Antibody replacements at an interface with the Clp protease ClpB

The target was the gammaproteobacterial Clp protease ClpB, or possibly one domain of it: MEHPLDVSQLEPPEPMERILGKLDELKAGDFLSVTHRREPFPLYPLIEQDGFRWRCIEESPALFRIYIWRVHDLRAEQLIP

The starting antibody Fv, numbered sequentially along each chain, was: VH: QVQLQESGPGLVKPSETLSVTCTVSGGSVNDKYAEWGWIRQPPGKGLEWIGSIDYSGSTYYNPSLKSRVTISVDTSKNQFSLKLSSVTAADTAVYYCARIFSYYSKLSGRYYSGPIYHWGQGTLVTVSS VL: DIQMTQSPSTLSASVGDSVTITCRASQSISDNLAWYQQKPGKAPKLLIYKASYLQSGVPSRFSGSGSGTEFTLTISSLQPDDFATYYCQQYYSALLTFGQGTKLEIK

The predicted pose of the binder on its target:
């Protein structure tokens, strides 16, 4: 199941805190779909060490979509657009 | 938005205990992603980190000050406080409270500190007879 | 603990100049470095985190670079508002440490 989260209007560090909080709740087979105004490179080392993967797409200038799911969750991975 | 405000006596006698309190608004002192810290700056000099306390109550003190420092939290008032014992004139400084990003990874067991996104305005504490 | 050494201690420049301030760590801190600006009588303000990422509202003439032990803050096309003291700070360790500061003065 897709869980949308829009952090595009938030100021650092709030986007990172909201994303990490949602990942704590993420169930098997689900993935997080983040809307952000820039690619959150500082987030990636933190979530990688917590066993997450991600795919970032720039949908338009200053509009980024980041899909985040657990490593080895094949069900969630197959749902990633 | 998180805002921080220091309060304290302004003047402390040598050998006594310096005490400063920080009131947190726009957020909770129990925030899982925050450490609450103290930094000082003697007049005309640089910044010195004093220590911090996280949401679990674990403290992290500058080794050069550790024997004299206590940082504590009062959740009912949404405040945290610094006590520095046995002060001398060398402890005269502007004291800043701060919110430091903090993250603990249960999977890796690793602790991540972050930069200081939020500073208080600072309060001068003078140690004088 | 991790010692942070800034250079120069004082830097004189004119409006429109480009300047570089350096910060060196006594051991590798990866990219866990922040830069702060402080004006007289004011609290420090975060400019850059993770060595190179600008905080919201910071002008693009500020840039940071580095990893490991060597880091730089560059301010291109200096404006009057940029004359201040700058501090680097490592947050690789829970025992945070600051550089001694660099005062940027008008020439």
């Amino acid at each position: 199941m897709e869980h949308p989260l829009d952090v595009s209007q938030l100021e650092p560090p709030e986007p990172m805190e909201r994303i990490l909080g949602k990942l704590d709740e993420l169930k098997a087979g689900d993935f997080l779909s983040v809307t952000h105004r820039r690619e959150p490179f500082p987030l990636y080392p933190l979530i990688e060490q917590d066993g997450f993967r991600w795919r970032c797409i720039e949908e338009s200038p200053a509009l980024f979509r980041i899909y985040i799911w657990r490593v080895h969750d094949l069900r969630a991975e197959q749902l990633i657009p | 938005q998180v805002q921080l405000q220091e309060s304290g006596p302004g003047l402390v006698k040598p050998s006594e205990t310096l005490s400063v309190t920080c009131t947190v608004s726009g957020g909770s002192v129990n925030d899982k992603y925050a450490e609450w810290g103290w930094i000082r700056q003697p007049p005309g000099k640089g910044l010195e980190w004093i220590g911090s306390i996280d949401y679990s109550g674990s403290t992290y003190y500058n080794p050069s000050l550790k024997s004299r420092v206590t940082i504590s939290v009062d959740t009912s008032k949404n405040q945290f406080s610094l006590k520095l014992s046995s002060v001398t004139a060398a402890d005269t400084a502007v004291y800043y409270c701060a919110r430091i990003f903090s993250y603990y990874s249960k999977l890796s067991g690793r602790y991540y500190s972050g930069p200081i996104y939020h500073w208080g305005q600072g309060t001068l504490v003078t140690v004088s007879s | 603990d991790i010692q942070m050494t800034q250079s120069p201690s004082t830097l004189s420049a004119s409006v429109g100049d480009s300047v570089t301030i350096t910060c060196r760590a006594s051991q590798s801190i990866s990219d866990n470095l922040a830069w702060y600006q402080q004006k007289p009588g004011k609290a420090p303000k975060l400019l850059i985190y993770k060595a190179s990422y600008l905080q919201s509202g910071v002008p693009s003439r500020f840039s940071g670079s580095g990893s490991g032990t060597e880091f730089t803050l560059t301010i291109s096309s200096l404006q009057p508002d940029d004359f201040a003291t700058y501090y680097c700070q490592q947050y690789y360790s829970a025992l945070l440490t600051f550089g001694q500061g660099t005062k940027l003065e008008i020439k």

All structures and changes in binding described here were predicted by computation, and none was confirmed by measurement.

The first round made heavy-chain Lys32→Val + Tyr33→Arg in CDR-H1. Lys32 had formed a salt bridge with target Asp24, and Tyr33 had rested against Glu17 and Leu20 on the same helix. The pair was predicted to destabilize the complex and was dropped. No reliable binding geometry emerged. Losing a charge pair and exchanging an aromatic ring for a charged group beside a leucine could both have been costly, but their effects could not be separated.

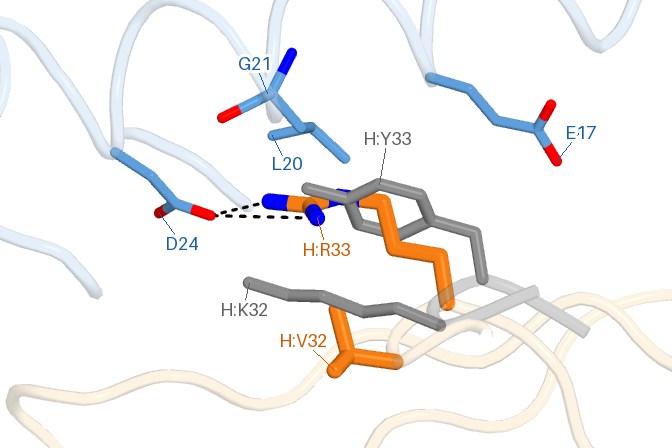
Heavy-chain Lys32→Val + Tyr33→Arg near target Glu17, Leu20, Gly21 and Asp24, with old side chains in gray, new ones in orange and target residues in blue. In every panel, a dashed line is a polar contact in that particular model; some don't hold up in repeat predictions, and the text doesn't count them.

Round two combined heavy-chain Glu35→Ala + Tyr112→Phe. Glu35, in CDR-H1, had no lasting contact with the target, while Tyr112, in CDR-H3, lay against target Leu46 and Gln49 and hydrogen-bonded to the latter. The calculation favored the pair, which became the baseline. Phe112 kept the packing without the hydrogen bond, and Ala35 made no steady contact. Removing an acid near an acidic target surface may have helped, as may a more hydrophobic ring beside Leu46, but neither replacement was tested alone.

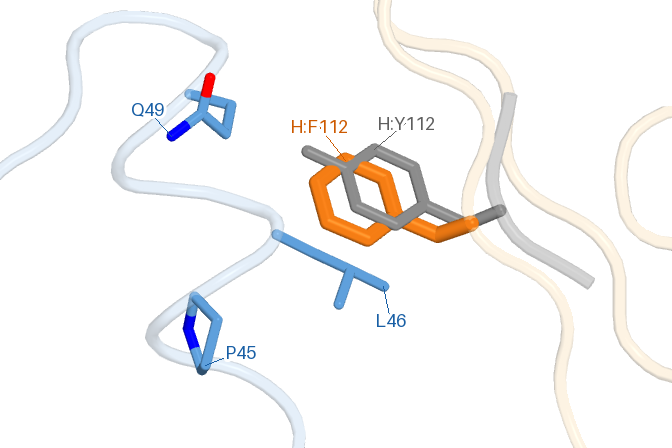
Heavy-chain Tyr112→Phe with target Pro45, Leu46 and Gln49.

Next came heavy-chain Tyr33→Ile. In this baseline, the tyrosine touched target Glu17 and Leu20 and hydrogen-bonded to the backbone of Gly21. Predicted binding was sharply reduced, so Tyr33 stayed. The variant could not be placed on the target with confidence. Isoleucine is hydrophobic but has neither tyrosine's reach nor its hydroxyl, which suggested that the site needed more than a greasy side chain.

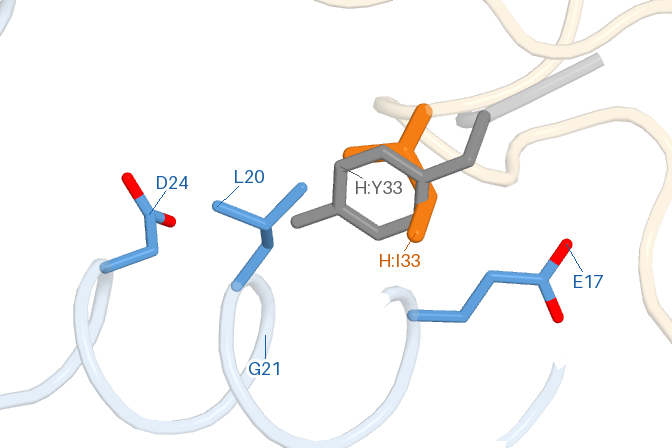
Heavy-chain Tyr33→Ile with target Glu17, Leu20, Gly21 and Asp24.

Round four tested heavy-chain Tyr117→Gln in CDR-H3, where the ring lay against Pro12 and Pro13 in a target loop. The variant ranked far lower and was discarded. Its position on the target was again uncertain. Proline rings pack well against aromatic faces, and a flexible polar amide was probably a poor substitute.

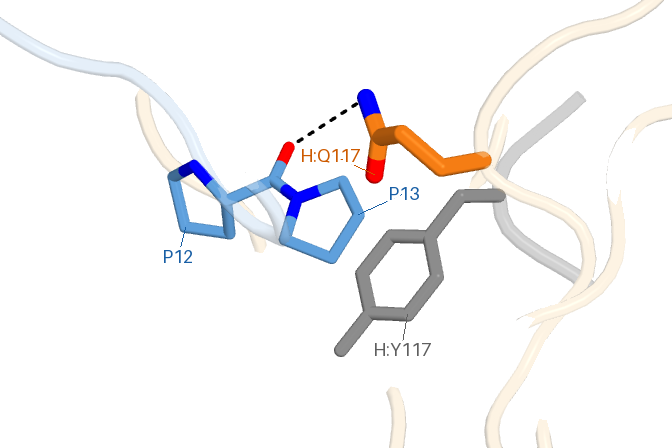
Heavy-chain Tyr117→Gln with target Pro12 and Pro13.

Round five paired heavy-chain Lys106→His + Tyr117→Trp, both in CDR-H3. Lys106 only grazed target Asp50, and Tyr117 covered the two prolines. Predicted binding was essentially unchanged, and the baseline stood. His106 remained at the fringe of Asp50, while Trp117 kept both proline contacts. Elsewhere, heavy-chain Tyr33 lost its contacts with Glu17 and Gly21, and light-chain Tyr49 lost a hydrogen bond to target Arg38. A larger aromatic seemed to be tolerated, although the two replacements could have offset each other.

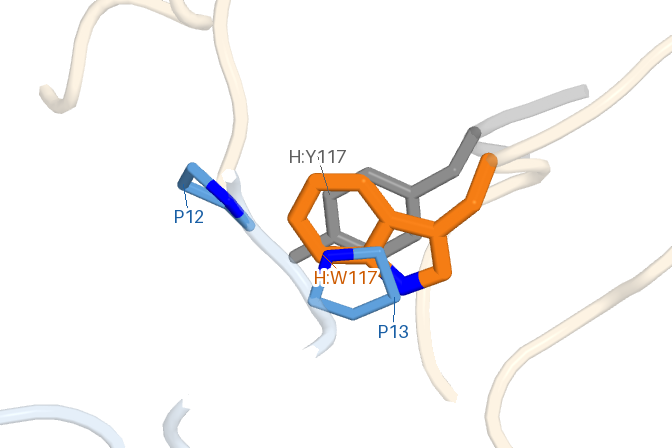
Heavy-chain Tyr117→Trp with target Pro12 and Pro13.

In round six, heavy-chain Tyr104→Arg altered a CDR-H3 residue with no persistent target contact. This replacement was predicted to improve binding and was carried forward. Arg104 made no steady contact either, but its neighbors changed: heavy-chain Lys106 gained a salt bridge with target Asp24, the backbone of Leu107 gained a hydrogen bond to Asp50, and Ser108 stopped packing against Gln49. The benefit was probably indirect, arising from a shift in the loop or from added positive charge near the target's acidic residues.

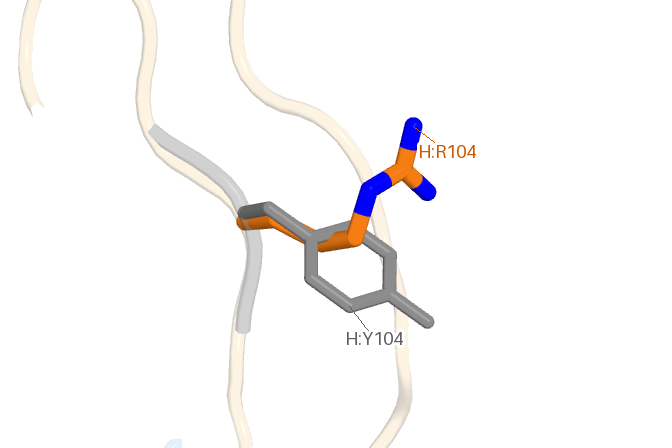
Heavy-chain Tyr104→Arg, with no target residue near enough to be drawn.

Round seven introduced heavy-chain Tyr117→Ile at the contact with target Pro12 and Pro13. The calculation disfavored it, and it was not kept. Ile117 still touched both prolines, but light-chain Tyr49 lost contact with Pro12 and light-chain Ser56 no longer packed against target Glu11. A branched aliphatic side chain may have matched the prolines less well than a flat ring did.

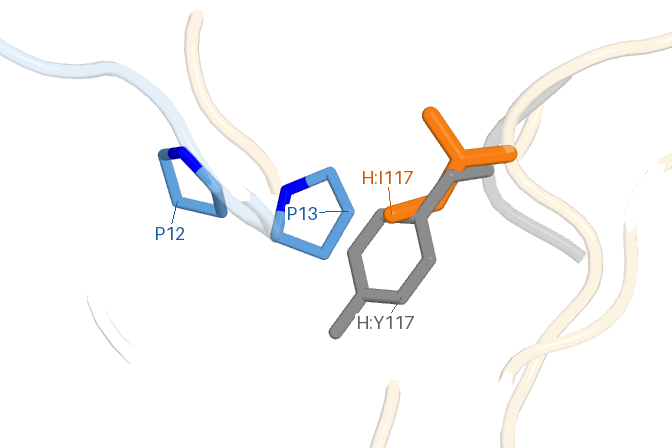
Heavy-chain Tyr117→Ile with target Pro12 and Pro13.

Round eight tried heavy-chain Tyr117→Phe against the same prolines. It was predicted to stabilize the complex greatly and became the new baseline. Phe117 retained both contacts. Light-chain Tyr49 moved from Pro12 to target Pro42, light-chain Tyr53 hydrogen-bonded to the backbone of Glu39, and the backbone of light-chain Leu54 bonded to Arg38. The two contacts lost with isoleucine were lost here too, so their loss alone did not explain that earlier result. Keeping the ring while shedding the hydroxyl may have let the neighboring light chain settle more comfortably on the target.

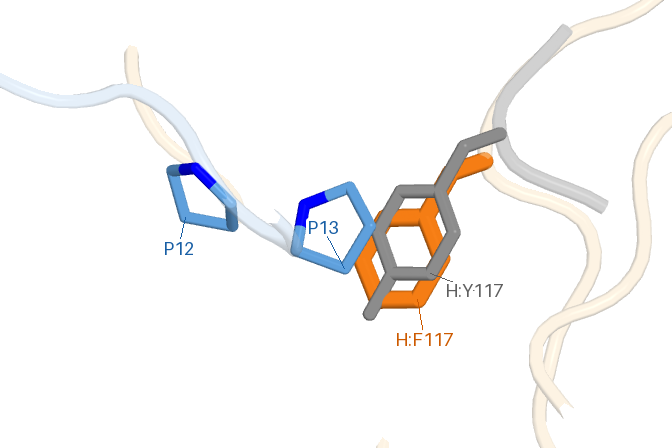
Heavy-chain Tyr117→Phe with target Pro12 and Pro13.

Heavy-chain Ser108→Thr followed, at a CDR-H3 serine that hydrogen-bonded to target Gln49. The variant ranked about level with the baseline and was not adopted. Threonine preserved the bond and added packing against Gln49. Heavy-chain Lys106 also gained contact with Asp24, while Leu107 lost its backbone bond to Asp50. These gains and losses may have canceled.

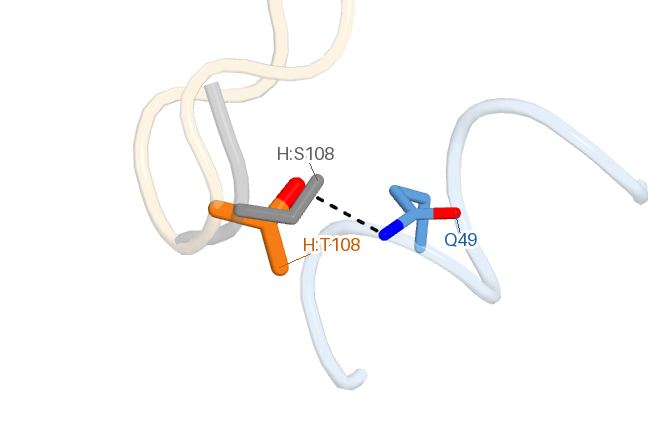
Heavy-chain Ser108→Thr with target Gln49.

Round ten made heavy-chain Asp31→Ile in CDR-H1, where the aspartate sat near the similarly charged target Glu17. The calculation showed no clear preference, so Asp31 remained. Ile31 formed no lasting contact. Any repulsion it relieved may have been weak, perhaps because heavy-chain Arg99 already paired with Glu17.

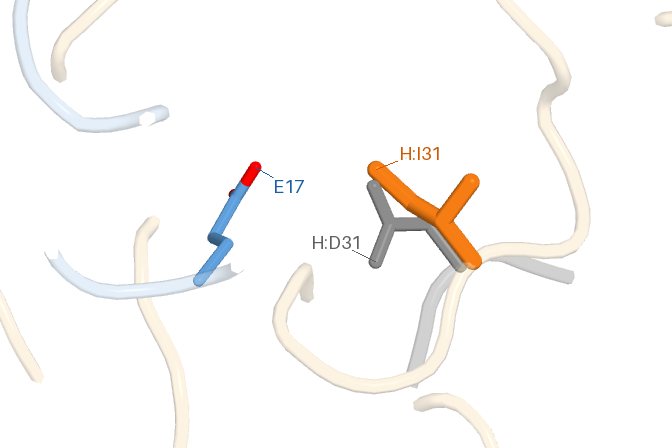
Heavy-chain Asp31→Ile with target Glu17.

In round eleven, heavy-chain Lys106→Tyr replaced a residue that by then held target Asp50 through a backbone hydrogen bond, its Asp24 salt bridge no longer evident. Predicted binding hardly moved, and the lysine was retained. Tyr106 kept the bond and added packing against Asp50. Since the bond came from the backbone, side-chain identity probably mattered little.

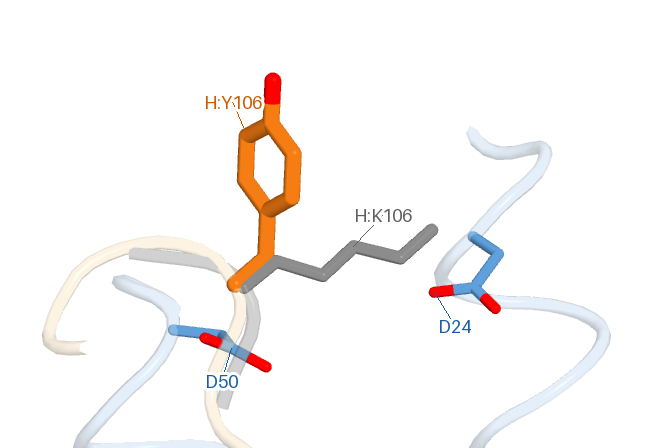
Heavy-chain Lys106→Tyr with target Asp24 and Asp50.

Round twelve repeated heavy-chain Tyr33→Ile on the current baseline, where the tyrosine still contacted target Glu17, Leu20 and Gly21. The replacement was predicted to impair binding and was rejected. This time the contacts could be modelled: Ile33 touched only Glu17, and neighboring heavy-chain Lys32 lost its salt bridge with Asp24. Tyrosine thus appeared to span the helix and help hold CDR-H1 against it.

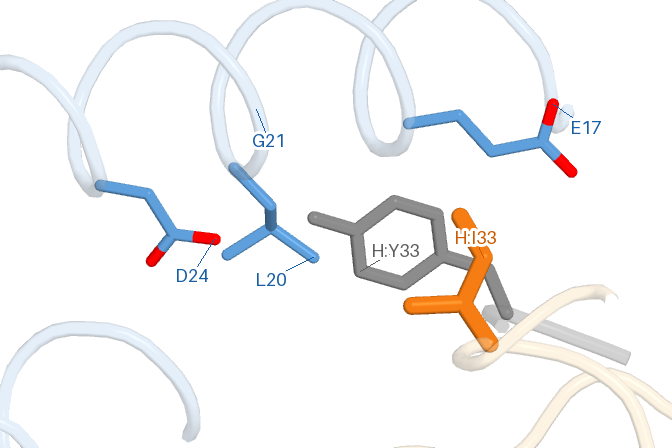
Heavy-chain Tyr33→Ile with target Glu17, Leu20, Gly21 and Asp24.

Round thirteen joined heavy-chain Phe112→Tyr + light-chain Gln55→Asn. Phe112 lay against target Leu46 and Gln49, and Gln55, in CDR-L2, rested on Pro12. The pair ranked about the same as the baseline and was set aside. Tyr112 regained its hydrogen bond to Gln49, but heavy-chain Ser108 lost its own, and the shorter Asn55 scarcely reached Pro12. Gln49 may simply have exchanged partners. Either ring seemed acceptable at position 112, though the paired replacement left that uncertain.

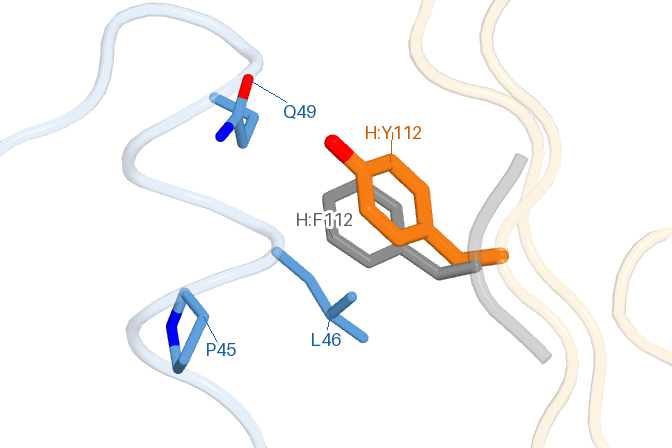
Heavy-chain Phe112→Tyr with target Pro45, Leu46 and Gln49.

Round fourteen tested heavy-chain Leu107→Ser in CDR-H3. The leucine packed against target Asp50 and bonded to it through its backbone. Predicted binding stayed much the same, so the baseline held. Ser107 kept that bond and added hydrogen bonds to Asp50 and the backbone of Gln49. Such bonds compete with water, which may explain why they brought no net gain.

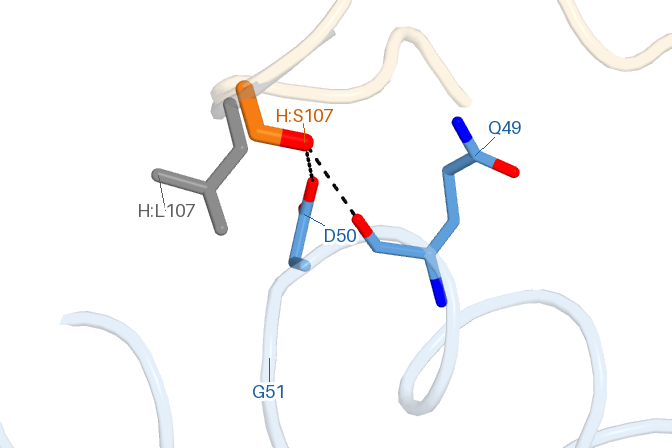
Heavy-chain Leu107→Ser with target Gln49, Asp50 and Gly51.

Round fifteen made heavy-chain Leu107→Ala at the same contact with target Asp50. The calculation neither favored nor disfavored it, and leucine stayed. Ala107 preserved both the packing and the backbone bond. With leucine, serine and alanine ranking alike, the backbone was probably this position's main contribution.

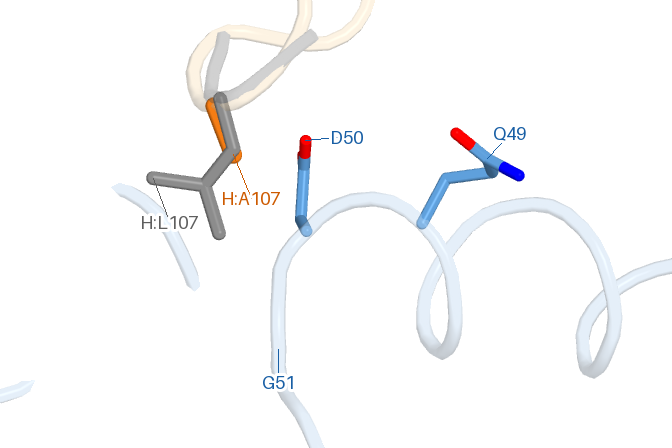
Heavy-chain Leu107→Ala with target Gln49, Asp50 and Gly51.

The best design came from round eight and carried heavy-chain Glu35→Ala + Tyr104→Arg + Tyr112→Phe + Tyr117→Phe. It ranked far higher than the starting antibody, with a confidently predicted interface.

Its sequence was: VH: QVQLQESGPGLVKPSETLSVTCTVSGGSVNDKYAAWGWIRQPPGKGLEWIGSIDYSGSTYYNPSLKSRVTISVDTSKNQFSLKLSSVTAADTAVYYCARIFSYRSKLSGRYFSGPIFHWGQGTLVTVSS VL: DIQMTQSPSTLSASVGDSVTITCRASQSISDNLAWYQQKPGKAPKLLIYKASYLQSGVPSRFSGSGSGTEFTLTISSLQPDDFATYYCQQYYSALLTFGQGTKLEIK

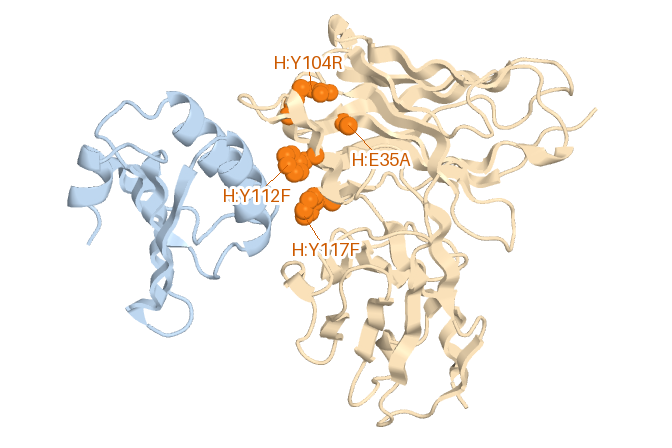
The whole final complex, with the target in pale blue, the antibody in pale orange and side chains that differ from the start as orange spheres.

Overall, the predictions favored aromatic rings at the main packing sites. Target Pro12 and Pro13 were best served by phenylalanine at heavy-chain 117, while the helix bearing Glu17, Leu20 and Gly21 preferred tyrosine at heavy-chain 33. Heavy-chain Phe101, Tyr103 and Phe112 surrounded target Leu46, and light-chain Tyr49 and Tyr53 covered Pro42, although of these only position 112 was varied.

The favored design also met the target's acids with positive charge, pairing heavy-chain Lys32 with Asp24 and Arg99 with Glu17, and it benefited from arginine at heavy-chain 104 without direct contact. Around target Gln49 and Asp50, heavy-chain positions 106 to 108 supplied hydrogen bonds and tolerated the side chains tried, but extra contacts there brought no predicted gain. The predictions argued against glutamine or isoleucine at heavy-chain 117, isoleucine at heavy-chain 33, and the combined replacement of heavy-chain Lys32 and Tyr33 with valine and arginine.